Engineer: How does a small protein grip a helical surface where greasy side chains lie among charged ones? It has to cover the hydrocarbon while leaving the charges either paired or in water. Here that surface belongs to a bacterial HTH crp-type domain-containing protein.

The target sequence is: MGNFPDTDRDLVLLEQLEQDPDATQASLAAQLGVAVGTINWHLKRLIAKGYIKARRVERRKLRYIITPDGLALRARLTLDYIQNSFRMYRLVRERVLAAVEELRAQGVEQVRLEGEGDVADVCRLTCLEQNLQVVTDEAAPLISVRGLKVFIEYHDHDQRADYGN

The starting minibinder, 82 residues long, is: MKFFSFSKLLERFINLLDSIDKYFKKNGMSEDQKKYLYEKIAKRLYKFIEKTDDPEERKVLEKFLENLFERAGFRYEDFLEK

The predicted pose of the binder on its target:
Amino acid sequence: MGNFPDTDRDLVLLEQLEQDPDATQASLAAQLGVAVGTINWHLKRLIAKGYIKARRVERRKLRYIITPDGLALRARLTLDYIQNSFRMYRLVRERVLAAVEELRAQGVEQVRLEGEGDVADVCRLTCLEQNLQVVTDEAAPLISVRGLKVFIEYHDHDQRADYGN
Amino acid sequence: MKFFSFSKLLERFINLLDSIDKYFKKNGMSEDQKKYLYEKIAKRLYKFIEKTDDPEERKVLEKFLENLFERAGFRYEDFLEK
Repeated sequence: MGNFPDTDRDLVLLEQLEQDPDATQASLAAQLGVAVGTINWHLKRLIAKGYIKARRVERRKLRYIITPDGLALRARLTLDYIQNSFRMYRLVRERVLAAVEELRAQGVEQVRLEGEGDVADVCRLTCLEQNLQVVTDEAAPLISVRGLKVFIEYHDHDQRADYGN
Repeated sequence: MKFFSFSKLLERFINLLDSIDKYFKKNGMSEDQKKYLYEKIAKRLYKFIEKTDDPEERKVLEKFLENLFERAGFRYEDFLEK
């Protein structure tokens, strides 16, 4: 269900309500990939804390309005997200550099990369900066990313390294 | 060539700034409240800059500050006044 902090979910909700004040709990649930009941719980919590207000616009329609405190919360959460993103960038870069140094010590010049998203992009950037050739040859070691961890898988299944445990 | 997407971070930050400006105009956030919020954001961005050794991170953070000051109409020196 929601493994990321409630504050990340709160940030996305506040952003979505700003972009579409007519967003429904169902549409928000679909966008966030969670149950409607989870969205309802988060919205009630934000209302109770004074970050948003529910206002009846027409007979059948609620609109959620962000309060000044809610806008201040969104600002704080946005900066927290930016800070964590830079921390993730530095952490993954450190882990990739460690993996690259080991590969170089073994005389490896070519690797395969696996993964998507921001963490994989950091991995790809770091490999390019270190002049490690990224290829599709199955004989080359595989560098993969899961979460914030970087793995090397050699063609020989008996040799694996985990960077970031 | 496309690298780590600092542009996504910038977009999210710019959307925040636009929302603050819009809220000021529509819902009566006072000019003092808006200035105070922008000052808190700027102070935090400078703390991020103090902690980073990476030139690319610094460039991105400086771009955040430029966008903030353009919208806020004040400079960091104004923030540092007691």

Analyst: All structures and binding effects here are model predictions, so experiments might show something different. Each design is compared with the baseline, the best design so far.

Engineer: Evaluate Met1Ser in the binder: better, worse or equivalent?

Analyst: Equivalent, as predicted. Met1, at the tip of the binder's opening loop, only grazes target Leu128, and serine finds no lasting partner. There seems little to lose, and the baseline stays.

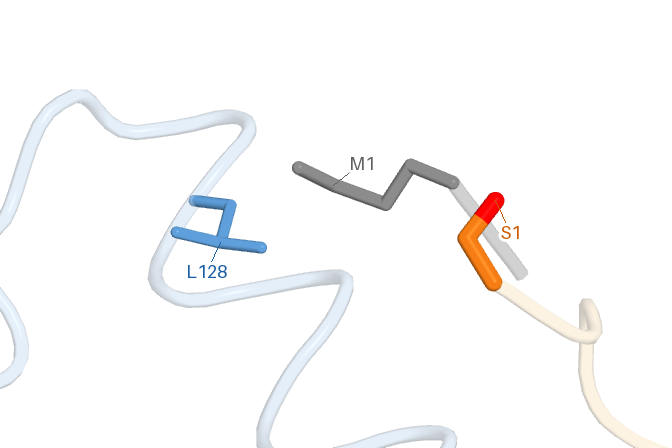
Met1Ser near target Leu128, with the old side chain gray, the new one orange and target residues blue. Each close-up shows one of several predicted models, with close polar atoms joined by dashes; the description keeps to bonds found in a majority of the models.

Engineer: Is it true that Phe6Ala, Leu9Phe, Leu16Met and Arg44Gln together would leave binding unaffected?

Analyst: No, predicted binding drops. In binder helix 1, Ala6 loses the ring's packing on target Phe86 and Tyr89, and Met16 loses target Thr78, although Phe9 adds target Ile82. In helix 2, Gln44 trades a salt bridge to target Asp80 for a hydrogen bond. These losses probably outweigh the gains, but no single edit can be blamed. None is kept.

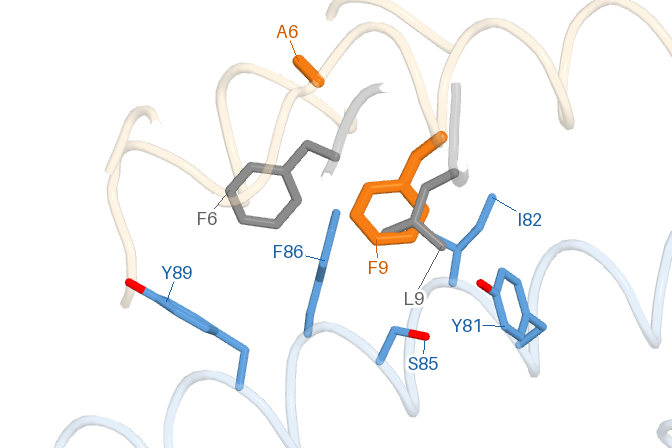
Leu9Phe and Phe6Ala with target Tyr81, Ile82, Ser85, Phe86 and Tyr89.

Engineer: What verdict would you give Phe3Arg?

Analyst: Neutral; modelled binding is flat. The binder's loop phenylalanine rests on target Leu125, whereas arginine only skims that residue and target Glu129. Binder Leu9 also picks up target Ile82. The ring appears dispensable, but the baseline is unchanged.

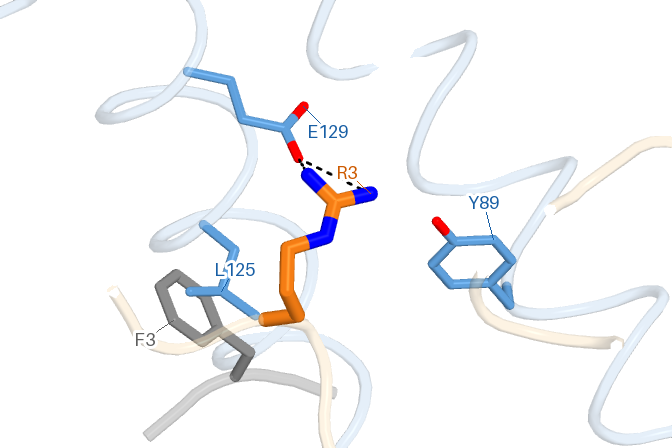
Phe3Arg with target Tyr89, Leu125 and Glu129, the old binder overlaid on the new pose.

Engineer: Suppose Arg12Asn, Leu16Ile, Arg44Tyr and Leu45Tyr go in. What happens to binding?

Analyst: It is predicted to fall sharply. Binder Arg12 and Arg44 pair with target Glu15 and Asp80 in the baseline, while Leu16 lies against target Ala75 and Leu45 against target Leu79. The variant has no reliable placement, so its contacts are unknown. Removing both salt bridges while reshaping the nonpolar face is a plausible cause. The set is discarded.

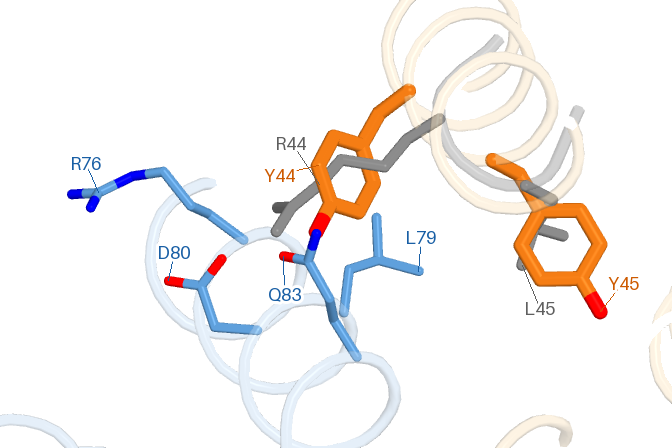
Arg44Tyr and Leu45Tyr overlaid on the earlier pose, with target Arg76, Leu79, Asp80 and Gln83.

Engineer: Does Glu57Asn make a better, worse or equivalent binder?

Analyst: Worse, by prediction. Glu57, in binder helix 3, lies along target Phe86, Tyr89 and Arg90 and forms a salt bridge with that arginine. The shorter, neutral asparagine retains only target Phe86, and binder Asp54 loses its hydrogen bond to target Tyr89. Lost packing, lost charge or both could be responsible. The edit is dropped.

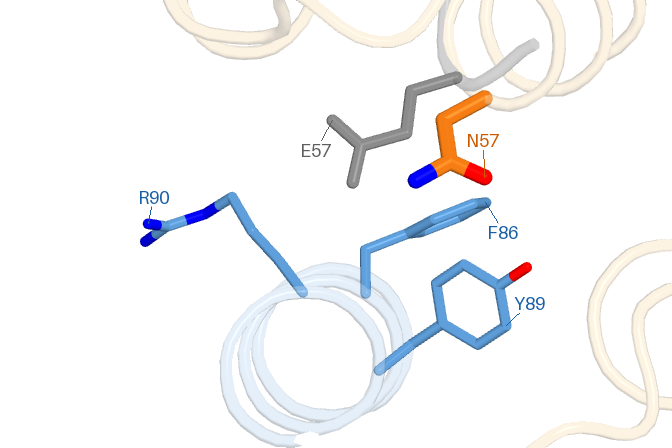
Glu57Asn beside target Phe86, Tyr89 and Arg90.

Engineer: Would Phe6Gln, Lys8Leu, Tyr23Glu and Glu57Phe leave binding unaffected?

Analyst: No, computed binding drops steeply. In the baseline, binder Tyr23 covers target Thr67, Pro68 and Leu71, and Phe6 meets the target's aromatic patch at Phe86 and Tyr89; Lys8 is marginal. Swapping both helix 1 rings for polar groups may undo that packing, and Phe57 cannot form a salt bridge with target Arg90. The new pose is too uncertain to confirm this, and the baseline stands.

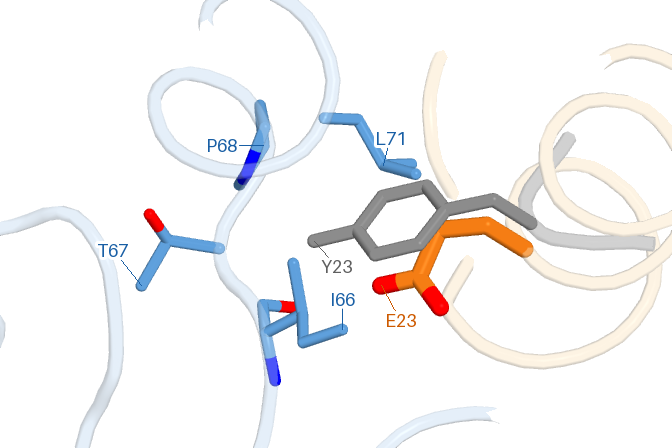
Tyr23Glu with target Ile66, Thr67, Pro68 and Leu71.

Engineer: What is your verdict on Phe6Tyr, Arg12Gly, Leu16Ile and Ile20Ser?

Analyst: Strongly unfavourable; predicted binding goes far down. All sit in binder helix 1. Glycine removes the arginine that pairs with target Glu15, and serine removes the hydrocarbon against target Leu71. Glycine also tends to loosen helices. With no trustworthy pose, these remain possible reasons only. Nothing carries forward.

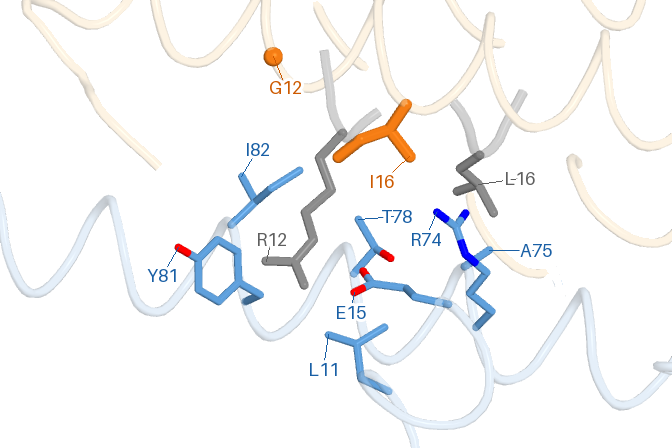
Leu16Ile and Arg12Gly with target Leu11, Glu15, Arg74, Ala75, Thr78 and Tyr81.

Engineer: What happens with Ser5Tyr, Lys8Asp, Leu37Lys and Leu45Lys?

Analyst: Modelled binding decreases greatly. The binder shifts, with Tyr5 reaching target Val122 and Asp8 hydrogen bonding to target Tyr81. Neither new lysine in helix 2 holds a contact, and target Leu79 loses its packing against binder positions 41, 44 and 45. Charge on this nonpolar face probably costs more than the new contacts return. The set is rejected.

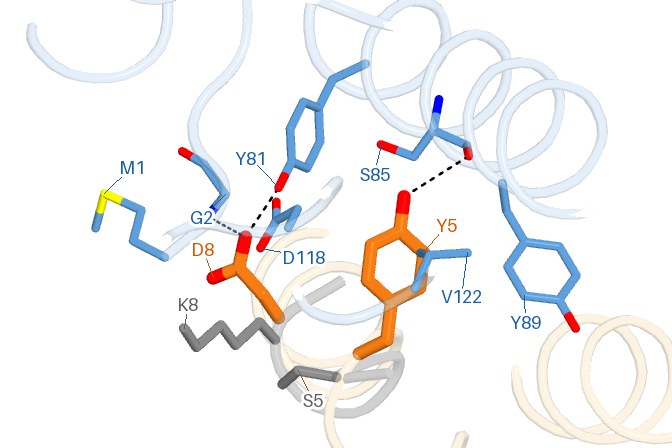
Ser5Tyr and Lys8Asp with target Tyr81, Ser85, Tyr89, Asp118 and Val122.

Engineer: Evaluate Arg44His alone: better, worse or equivalent?

Analyst: A worse binder, in the prediction. Histidine still touches target Leu79, but the salt bridge to target Asp80 and hydrogen bond to target Gln83 disappear. Histidine is shorter and mostly neutral, which suggests that reach and positive charge matter here. The binder keeps Arg44.

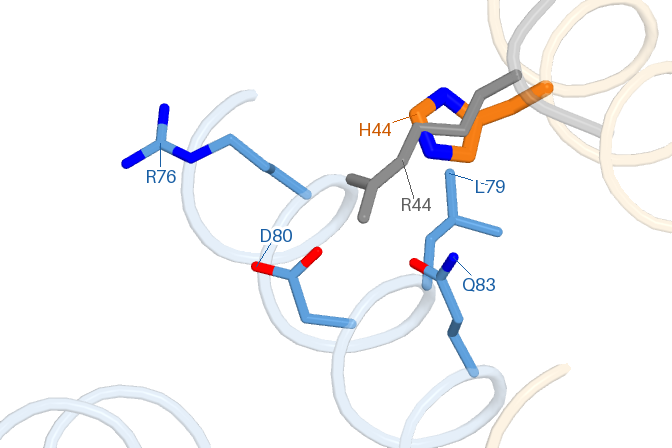
Arg44His with target Arg76, Leu79, Asp80 and Gln83.

Engineer: Is binding unaffected by Phe3Arg, Phe48Met, Glu56Arg and Glu57Ile?

Analyst: No, it is predicted to rise. Binder Ile57 preserves the packing on target Phe86, Tyr89 and Arg90, while binder Asp53 takes over the salt bridge. Arg56, in helix 3, reaches target Leu125 as position 3 lets go. Met48, in helix 2, keeps target Leu79 and Gln83 but loses target Ile82. Set beside Glu57Asn, this suggests that position 57 needs packing more than charge, though no edit earns the credit alone. All four enter the new baseline.

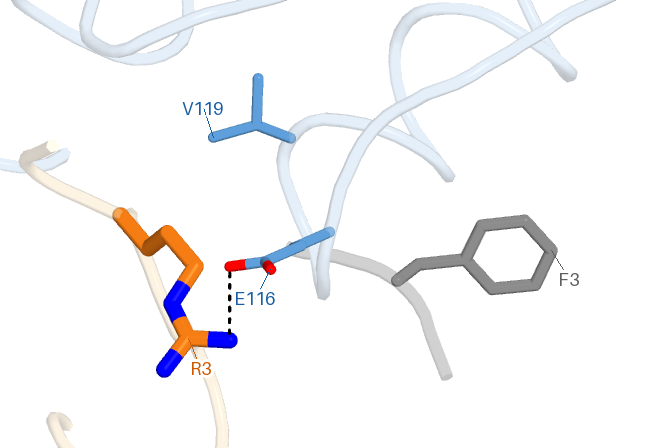
Phe3Arg with target Glu116 and Val119, the old binder overlaid on the new pose.

Engineer: What verdict does Leu45Ile get?

Analyst: Neutral; expected binding is level. Binder Leu45 sits against target Leu79, which isoleucine only brushes. Looser contact seems tolerable when the side chain remains hydrophobic. Leucine stays.

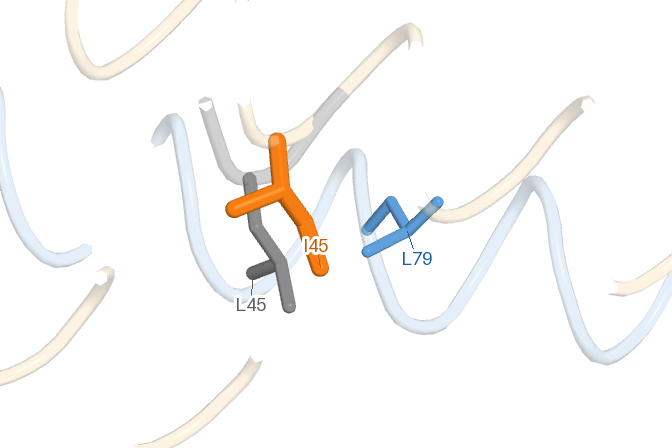
Leu45Ile beside target Leu79.

Engineer: If Met1Ser, Met29Tyr, Ile41Glu and Arg56Lys are introduced, what happens?

Analyst: Predicted binding decreases. Glu41, in binder helix 2, lies against target Ala75 and Leu79 as isoleucine does, but brings a carboxylate to a nonpolar surface. Binder Met48 also loses target Leu79. The cost of stripping water from that charge may outweigh a new salt bridge from Lys56 to target Glu129. The two loop edits involve only faint contacts. The baseline holds.

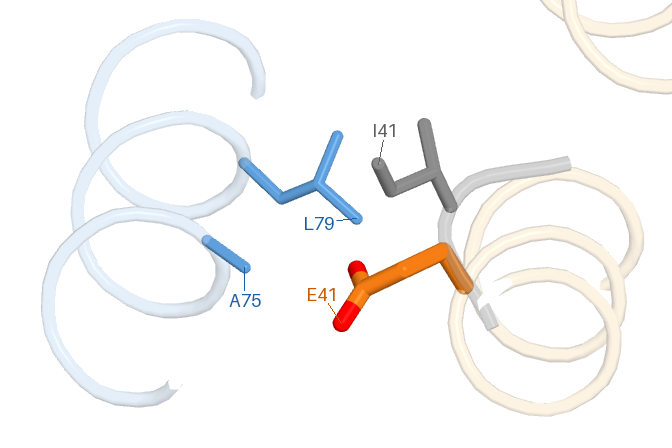
Ile41Glu with target Ala75 and Leu79.

Engineer: Is Arg56Ala better, worse or equivalent?

Analyst: Equivalent, as modelled. The arginine's contact with target Leu125 goes, and alanine just grazes target Tyr89. That argues against this contact driving the earlier gain. Arg56 remains in the baseline.

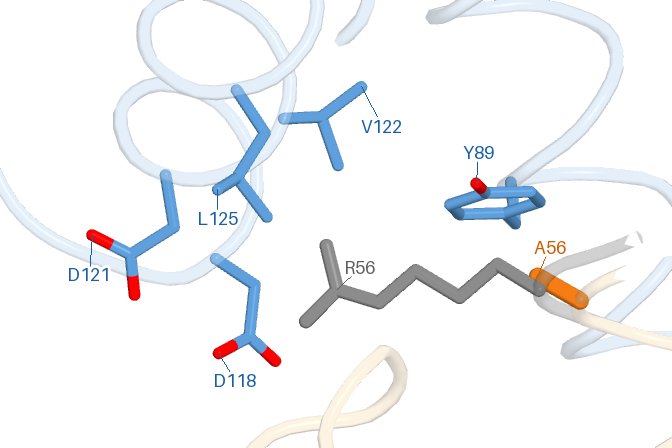
Arg56Ala with target Tyr89, Asp118, Asp121, Val122 and Leu125.

Engineer: Is it true that Phe4Tyr would leave binding unaffected?

Analyst: Yes, predicted binding is essentially unaffected. Phe4, in the binder's opening loop, contacts target Tyr89, Asp118 and Val119, while tyrosine merely skims target Asp121. The contacts do not explain why that loss costs so little. The edit is not kept.

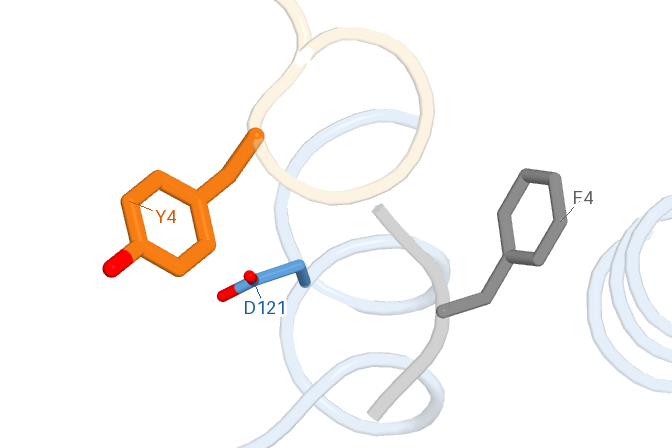
Phe4Tyr near target Asp121, the old binder overlaid on the new pose.

Engineer: How would you judge Phe6Asn, Leu16Lys, Leu37Arg and Arg44Leu?

Analyst: Very unfavourable; computed binding falls a long way. In the baseline, binder Phe6 meets the aromatic patch, Leu16 covers target Arg74, Ala75 and Thr78, and Leu37 touches target Leu71. All three become polar or charged, while the partner of target Asp80 becomes nonpolar. That reversal may be why no dependable pose emerges. The edits are discarded.

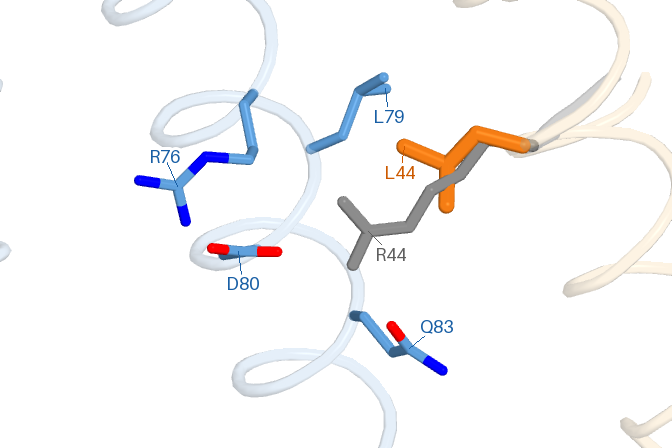
Arg44Leu overlaid on the earlier pose, with target Arg76, Leu79, Asp80 and Gln83.

Engineer: Suppose Phe4Leu is introduced. What happens to binding?

Analyst: It is predicted to increase. Leucine keeps target Tyr89, Asp118 and Val119, adds target Ser85, Met88 and Val122, and makes a backbone hydrogen bond to target Asp118. A smaller, branched side chain apparently settles between these target helices better than either flat ring. This becomes the baseline.

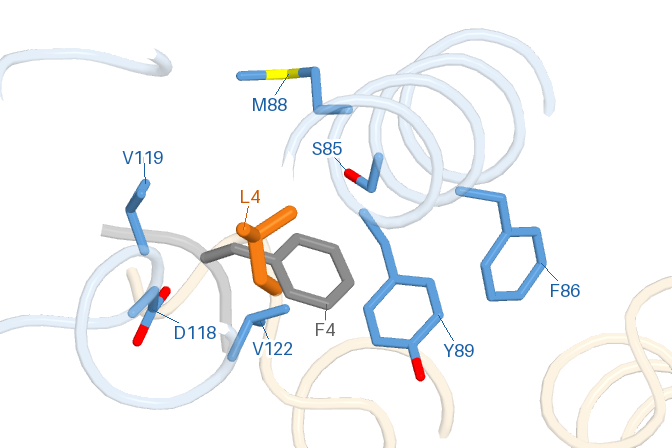
Phe4Leu among target Ser85, Met88, Tyr89, Asp118, Val119 and Val122.

Engineer: Evaluate Leu37Phe: better, worse or equivalent?

Analyst: Equivalent in predicted binding. The ring, on binder helix 2, retains target Leu71 and Ala72 and adds target Ala75, which binder Ile41 gives up. Binder Tyr23 also loses a hydrogen bond to the backbone of target Ile66. Gains and losses may cancel, and Leu37 stays.

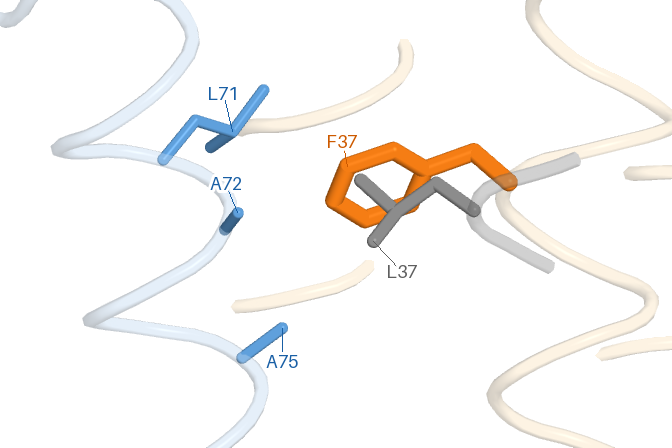
Leu37Phe with target Leu71, Ala72 and Ala75.

Engineer: Would Phe13Ser leave binding as it is?

Analyst: No, modelled binding drops. Phe13, in binder helix 1, presses on target Leu79 and Ile82, whereas serine scarcely reaches target Thr78 and Ile82. Binder Arg3 also loses contacts, including a salt bridge to target Asp8. A small polar group probably leaves this hydrophobic stretch poorly covered, so Phe13 is retained.

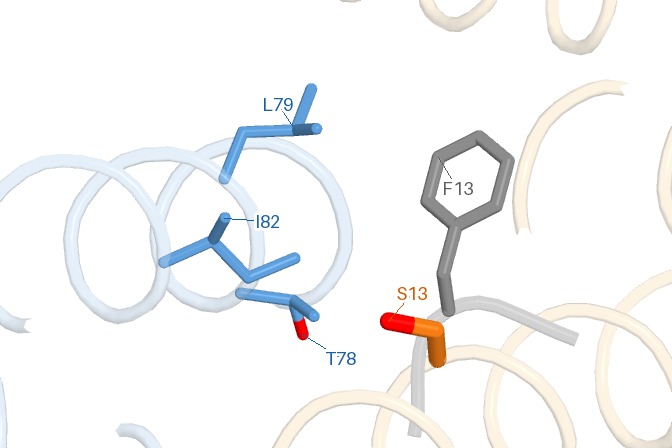
Phe13Ser with target Thr78, Leu79 and Ile82.

Engineer: Which design is best overall?

Analyst: The one carrying Phe3Arg, Phe4Leu, Phe48Met, Glu56Arg and Glu57Ile. It is predicted to bind far better than the start, with a confidently modelled interface.

Its sequence is: MKRLSFSKLLERFINLLDSIDKYFKKNGMSEDQKKYLYEKIAKRLYKMIEKTDDPRIRKVLEKFLENLFERAGFRYEDFLEK

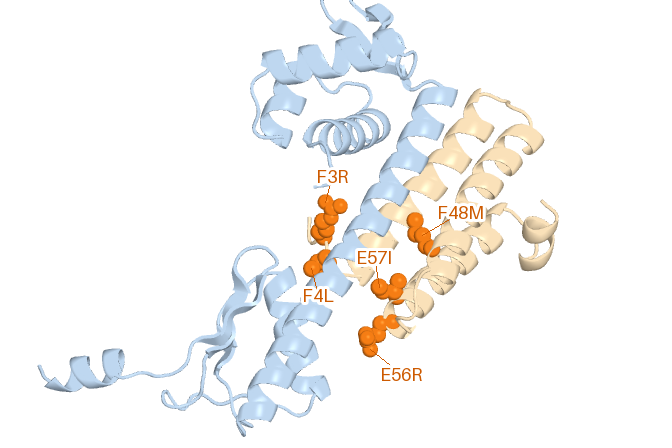
The final complex, with the target pale blue, the binder pale orange and side chains that differ from the start as orange spheres.

Engineer: So what does this target want from a binder?

Analyst: The predictions favour a hydrophobic face along the target helix from Pro68 to Tyr89. Binder Phe13 supplies bulk over target Leu79 and Ile82, Leu4 supplies a compact aliphatic group between target Met88 and Val122, and position 57 appears to need enough packing to span target Phe86, Tyr89 and Arg90. The binder's aromatic Phe6 and Tyr23 and aliphatic Leu16, Ile20 and Ile41 extend that face, though their support comes only from contacts and combined edits.

At the edges, the predictions favour complementary charges, most clearly binder Arg44 against target Asp80. Binder Arg12 and Asp53 likewise pair with target Glu15 and Arg90. Binder positions 1 and 56 tolerate small side chains, and positions 37 and 45 accept the hydrophobic swaps tried. The changes to avoid are shortening the side chain that reaches target Asp80, putting small polar groups in place of the binder's packing residues, and, more tentatively, adding charge at binder positions 16, 37, 41 or 45.